# Designing a minibinder against a DUF2249 domain-containing protein

The target was a DUF2249 domain-containing protein from Aquificota, or possibly one domain of it.

Target sequence: MVINQVGSFNHMYVMLSQEGILPSARGYRRIYILLEGSAKYMLGQKFGISQSPCVFGVEEGDIFALIPVDRASILEISLGKDEECEGETIDLRFVEHGARHPLVMKKFSELKKGEGFYIINDHDPLPLYFQMSFAFPKKVGWRYVEVKEDFWKIGIKKLKE

Starting binder sequence: NKAKSQLKTQIRQNILIFPDINPEDWSIYLKDFAEKNGLSQYKDVIDESLKTKDIELVDKAFS

Predicted complex (target, then binder):
Amino acid sequence: MVINQVGSFNHMYVMLSQEGILPSARGYRRIYILLEGSAKYMLGQKFGISQSPCVFGVEEGDIFALIPVDRASILEISLGKDEECEGETIDLRFVEHGARHPLVMKKFSELKKGEGFYIINDHDPLPLYFQMSFAFPKKVGWRYVEVKEDFWKIGIKKLKE
Amino acid sequence: NKAKSQLKTQIRQNILIFPDINPEDWSIYLKDFAEKNGLSQYKDVIDESLKTKDIELVDKAFS
């Protein structure tokens, strides 16, 4: 269930989820509230296990994930929304493993603020996010677009110049 | 040292939060990161800790 409010003081997008929050870094601030249960969390370089009730404030460009231990109820409050980018899709499954990270790093370095692209990998490419975020602090937007067997599509965006 | 702290954090995150991510990908990235930041003495710890998922090994090596 998603509840949206729009107004001069209420540009917040609200979603209730009983599933986890995959690792993501966005160009807007987010608030997550663990309403029920317990979850593993990652917030930038902090991580651990939290019990409900717990609130997480997530700054622009910070990576966040929330992984339920068993069952959880999670309220997401976003102070912005994702916009589709018109960038290319790079299917890394046709690129030799050792060449994948350099290719993506080069493509990202060429982006201007607000530009982005998609990658498709045969397994979870999260280590690439950390390599990118170290090289380009606070500039890397990252979101999982579609995940299925041997198909991990990620949206990557340059959040700052 | 920020780079040393980040290296320790990344190893611990893989073991504790993301155990299903391919450890070879983590190892390649973390060893490259270590080498570029003058932390090559931790390369063996990276391999062993990710393979065995041994948090104590990591904490002791970075103490």

All the structures and outcomes described here came from computer predictions, and none was measured in an experiment.

## Binder Leu16 and the second helix

Engineered into the starting sequence, the L16Q mutation loosened predicted binding to the target. Leu16, in the binder's first helix, had rested against Phe47 on a target strand. The mutant could not be placed reliably on the target, so its contacts were unknown, but a polar amide was probably a poorer partner for that aromatic ring. The starting design remained the parent sequence.

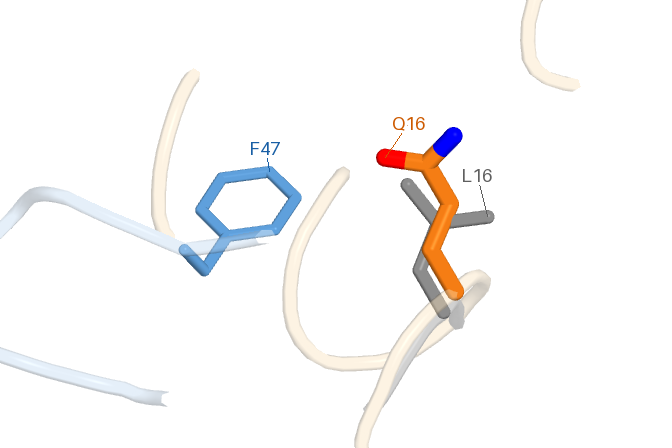
L16Q near target Phe47, with the old side chain in gray, the new one in orange and target residues in blue. Throughout, dashed lines are the polar contacts of just the one model drawn; the text goes by what most predictions agree on, which may be fewer bonds.

Swapping in Y29K left the design a much weaker predicted binder. Tyr29, in the second helix, had lain against Phe130 and Gln131 on a target helix. No dependable binding arrangement emerged with lysine, perhaps because its charge would have been costly to bury there.

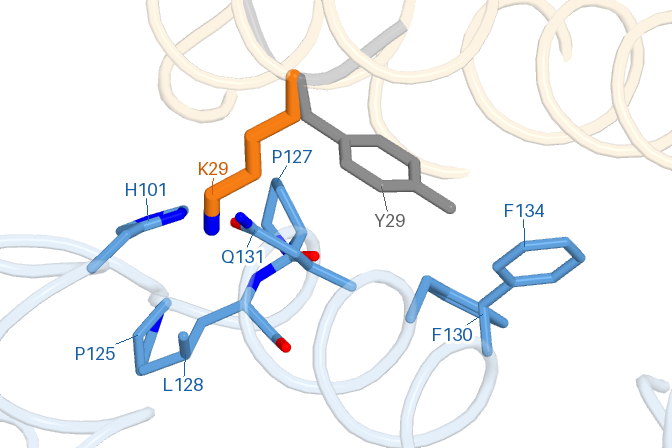
Y29K, laid onto the parent sequence's pose, near target Pro127, Phe130, Gln131 and Phe134.

What D25A did was sharply reduce predicted binding. Asp25, a turn earlier in the same helix, had hydrogen-bonded to target His97 and His123 and sat against His123 and Pro127. Alanine's methyl group cannot make such bonds, which likely explained why the mutant had no well-defined place on the target.

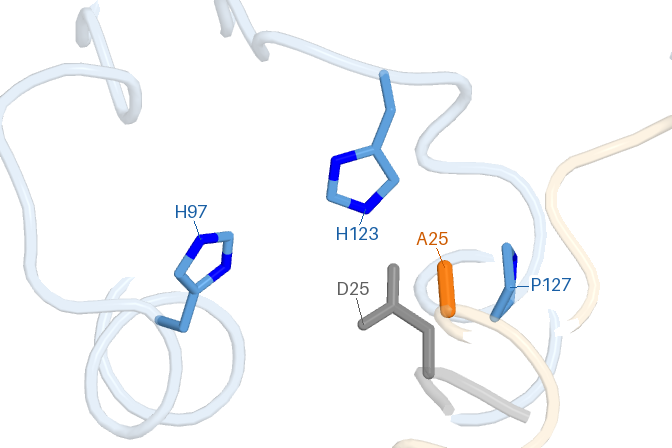
D25A beside target His97, His123 and Pro127.

Modeling suggested that, with Y29L, the binder lost affinity for the target, though less than with lysine. Leucine offered target Phe130 and Gln131 an uncharged replacement for the tyrosine ring, yet the modeled complex was again uncertain. Hydrophobicity alone was apparently not enough, and the branched side chain may have fitted poorly.

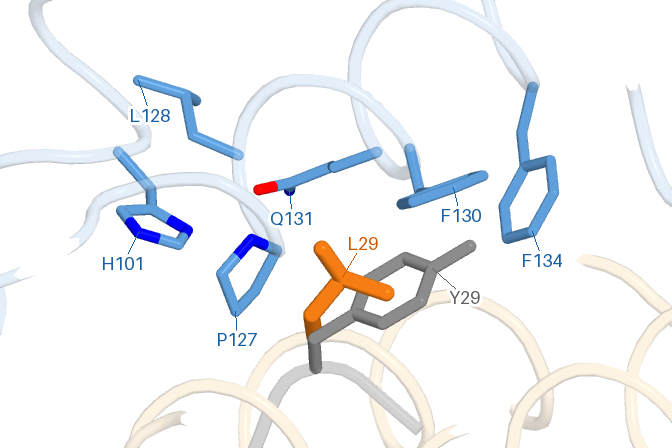
Y29L near target Pro127, Phe130, Gln131 and Phe134.

## Along the binder's first helix

With I17T, the binder's predicted affinity fell steeply. Ile17, in the first helix, had nestled against Lys40 and Phe47 on the target's strands. Threonine is shorter and carries a hydroxyl, so it probably covered less of the phenyl ring and of the lysine's hydrocarbon stem. Its actual contacts could not be modeled with confidence.

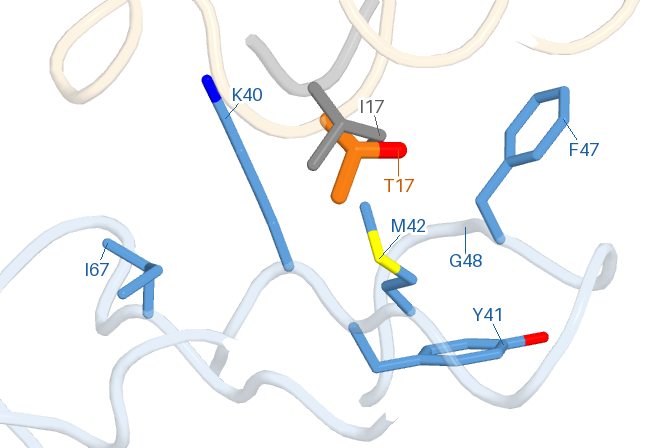
I17T near target Lys40, Met42, Phe47 and Ile67.

As for Q13H, the binder ended up binding far worse in the prediction. Gln13, a turn earlier, had lain against target Met42 and Phe47. The mutant yielded no trustworthy complex, possibly because histidine's rigid ring, set close to the backbone, could not follow the path of a slender, flexible glutamine.

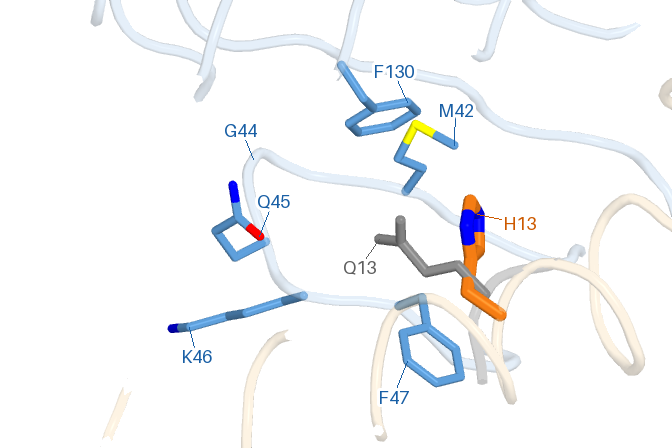
Q13H near target Met42, Phe47 and Phe130.

Introduced into the parent sequence, S5V roughly preserved predicted binding. Neither serine nor valine at this early position in the first helix touched the target consistently, so the added hydrophobic surface seemingly had no partner. Binder Asp25 lost its contact with target Pro127, at little apparent cost. The mutation was not carried forward.

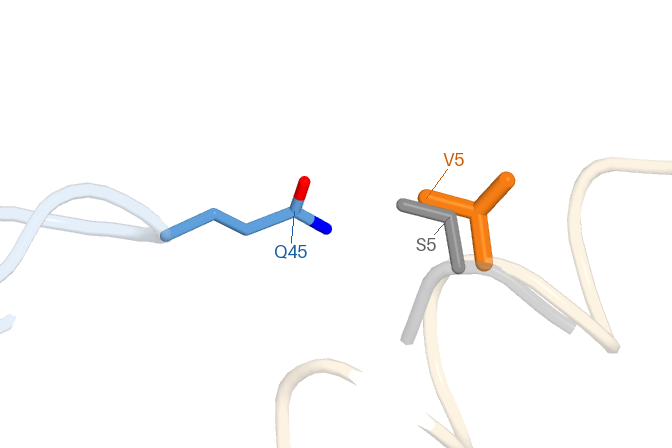
S5V near target Gln45.

Swapping in Q10F made the design a weaker predicted binder. Gln10, in the first helix, had touched target Phe130, and two phenyl rings can pack well together. Here, however, the binder's placement became uncertain, suggesting that the ring was too bulky or badly angled for the site.

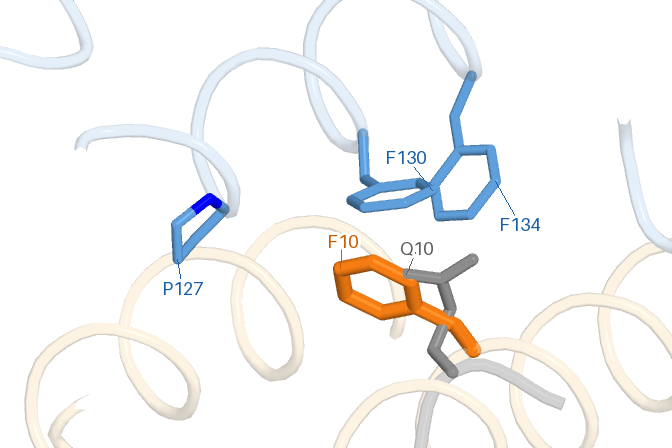
Q10F near target Pro127, Phe130 and Phe134.

The effect of Q13W was to cut predicted binding severely. Tryptophan put a broad double ring where glutamine had met target Met42 and Phe47, and no convincing complex resulted. Together with the histidine mutant, this suggested that the site tolerated rigid rings poorly, even though it was lined with hydrophobic residues.

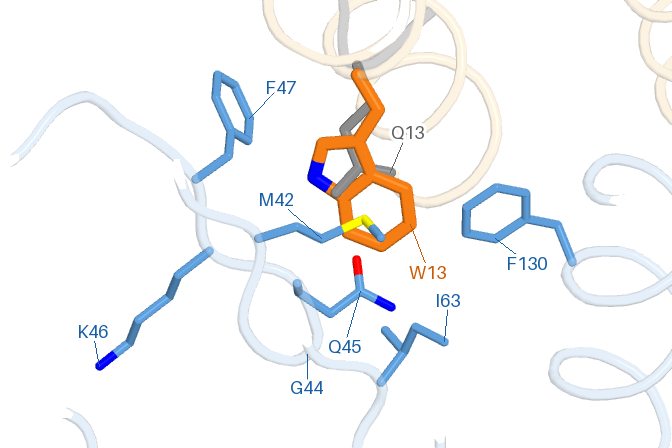
Q13W near target Met42, Phe47, Ile63 and Phe130.

Modeling indicated that, with Q13R, the binder gained affinity for the target. Arg13 kept the contacts with target Met42 and Phe47 and also reached Phe130. Elsewhere, binder Trp26 picked up target Leu126, while binder Gln6 and Gln10 let go of target Phe134 and Phe130, respectively. Arginine is unbranched and flexible near the backbone, like glutamine, but longer, which plausibly let it span the target's strands and helix where rings had not fitted. This mutant became the parent sequence.

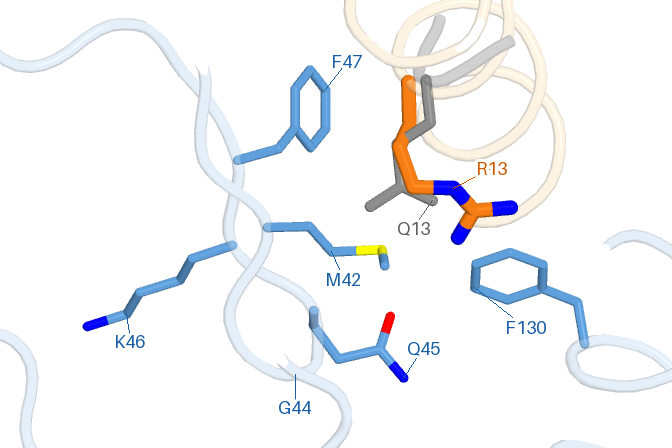
Q13R near target Met42, Phe47 and Phe130.

When L16H was added to this new parent sequence, predicted affinity fell. In the parent sequence, Leu16's steady contact was a backbone hydrogen bond to target Lys40. His16 kept that bond and also leaned on target Phe47, so the contacts did not explain the loss. As with glutamine, a more polar side chain may have suited this spot less well than leucine.

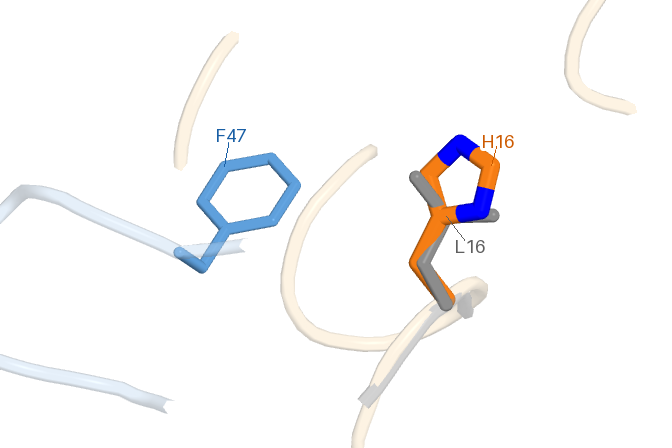
L16H beside target Phe47.

## The binder's connecting loop and the helix leading into it

As for I21Q, the binder was predicted to bind worse. Ile21, in the loop between the first two helices, had covered target Asp124, Leu126 and Pro127. Gln21 hydrogen-bonded to Asp124 but touched neither of the others. Binder Asp25 also lost its bond to target His97 and its contact with Pro127, while binder Gln6 and Ile17 gained contacts with target Phe134 and Gly48. The new hydrogen bond apparently did not repay the lost hydrophobic packing and the disturbance at Asp25.

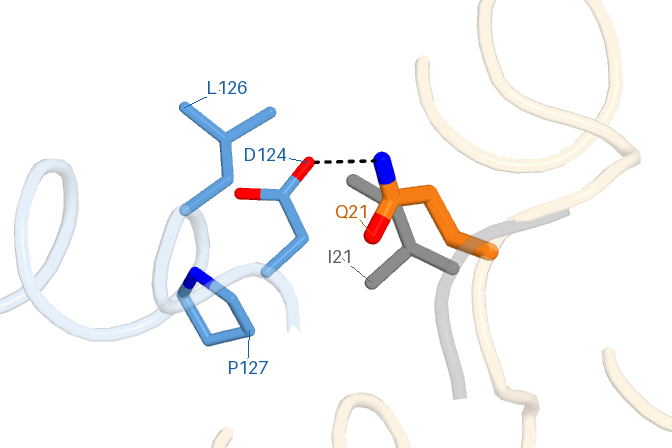
I21Q beside target Asp124, Leu126 and Pro127.

Engineered into the parent sequence, F18W greatly loosened predicted binding. Phe18, in the same loop, had sat among target Pro23, Met42, Ile67 and Leu126, a hydrophobic pocket assembled from loop, strand and helix. Tryptophan probably overfilled it, although the modeled complex was too uncertain to show how.

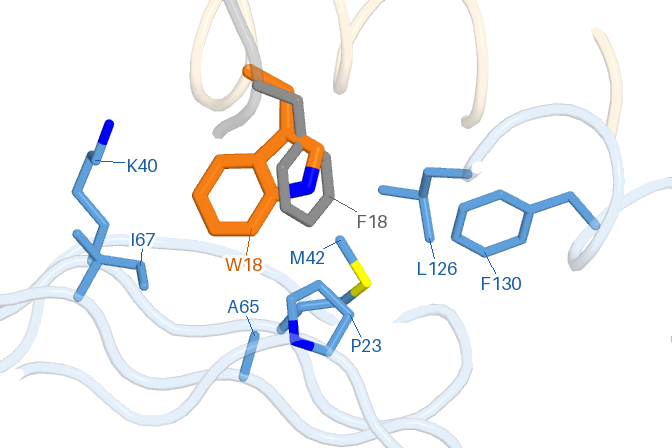
F18W among target Pro23, Met42, Ile67 and Leu126.

Swapping in I17L left the design a stronger predicted binder. Leu17 retained isoleucine's contacts with target Lys40 and Phe47 and added Met42 and Ile67. The two side chains are the same size, but leucine branches farther from the backbone, which seemingly placed its methyl groups deeper in this hydrophobic patch. That reading also fitted the result with the shorter, polar threonine. The Q13R/I17L mutant became the parent sequence.

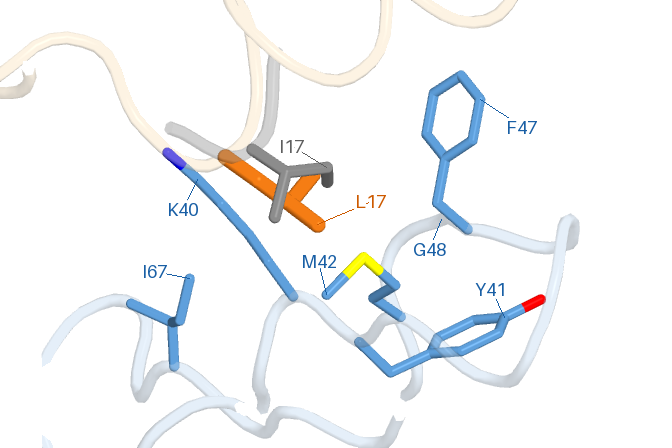
I17L near target Lys40, Met42, Phe47 and Ile67.

## The binder's loops and second helix

What D54S did was leave predicted binding about as it was. Position 54 lay in a binder loop away from the interface, and neither residue there made a lasting contact with the target. Removing the negative charge seemed to matter little, and the parent sequence kept Asp54.

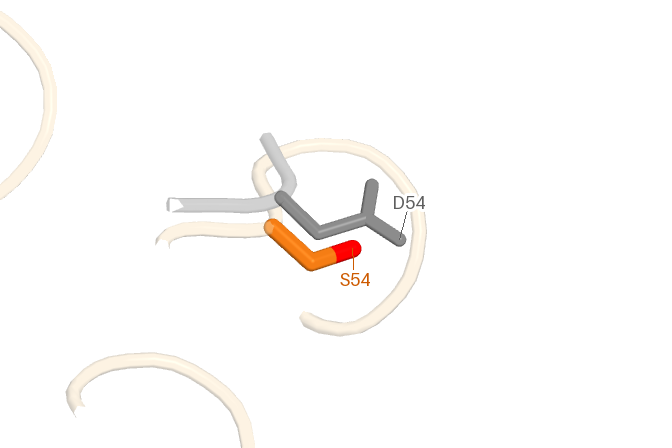
D54S, with no target residue close enough to be drawn.

Modeling suggested that, with Y29A, the binder gained affinity. Tyr29 had touched target Phe130 and Gln131, whereas Ala29 touched Pro127 and Gln131. Binder Gln10 now hydrogen-bonded to target Gln45, and both it and binder Leu30 met target Phe134. A small side chain may have let the binder settle more snugly against the target helix. Lysine and leucine, tested in the starting sequence, would have kept much of the bulk without tyrosine's flat ring. Y29A joined the parent sequence.

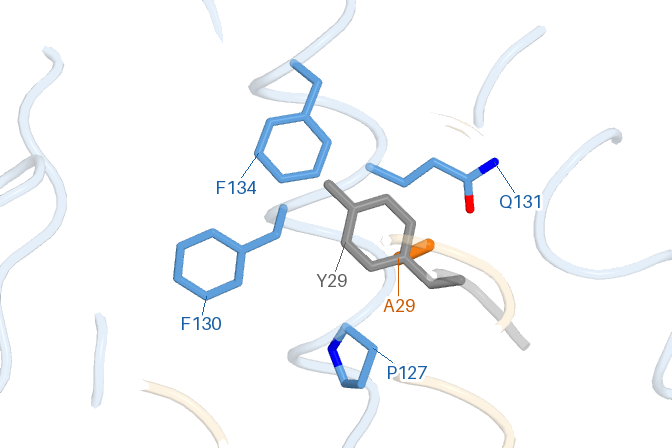
Y29A near target Pro127, Phe130, Gln131 and Phe134.

With I21S, the binder's predicted affinity dropped sharply. Serine kept none of isoleucine's contacts with target Asp124, Leu126 and Pro127. Binder Leu17 also lost target Phe47 and Ile67, and binder Phe18 lost target Pro23. New contacts did not compensate: binder Arg13 hydrogen-bonded to the backbone of target Gly44, and binder Leu16 and Leu17 touched target Gly48 and Tyr41, respectively. As with glutamine, removing this hydrophobic side chain seemed to unsettle other parts of the interface, and Ile21 was retained.

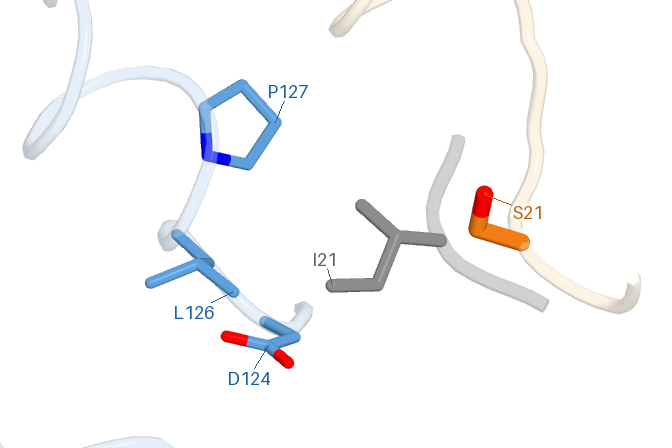
I21S near target Asp124, Leu126 and Pro127.

## The whole interface

The best design overall was Q13R/I17L/Y29A. Its predicted binding was far better than that of the starting sequence, and its interface was modeled with confidence.

Final binder sequence: NKAKSQLKTQIRRNILLFPDINPEDWSIALKDFAEKNGLSQYKDVIDESLKTKDIELVDKAFS

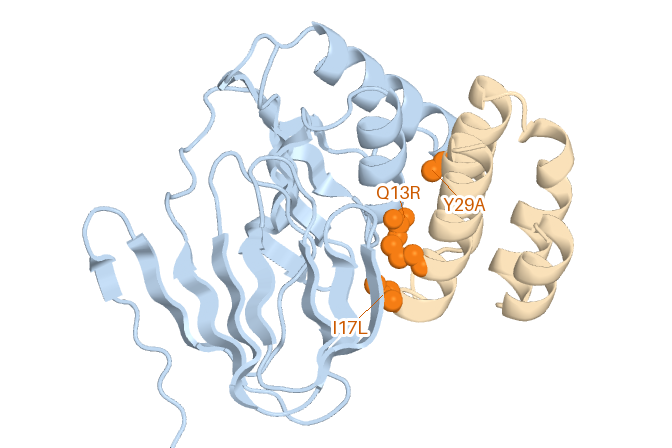
The final complex, with the target in pale blue, the binder in pale orange and the Q13R/I17L/Y29A side chains as orange spheres.

Against the target's strands, the predictions favored a long, flexible arginine at binder position 13, reaching across Met42 and Phe47 to helical Phe130, and leucines at 16 and 17 around Lys40 and Phe47. In the binder's loop, they favored phenylalanine at 18 for the hydrophobic pocket and isoleucine at 21 over target Leu126 and Pro127.

Against the target's helices, they favored aspartate at binder position 25, hydrogen-bonded to target His97 and the loop residue His123, and a small alanine at 29. Glutamine at 10 ended up bonded to target Gln45. Binder Trp26, Leu30 and Phe33 covered the target surface from Leu126 to Phe134, binder Ile28 met target His101, and binder Asp32 hydrogen-bonded to target Gln131, though none of these was tested by mutation.

The predictions disfavored polar replacements at binder positions 16, 17 and 21, aromatic rings at 10 and 13, a larger ring at 18, loss of the carboxylate at 25, and lysine or leucine at 29. Mutations at 5 and 54, outside the contact surface, made little difference. Overall, they favored side chains shaped to fit the target's hydrophobic patches, with the hydrogen bonds to its histidines kept intact.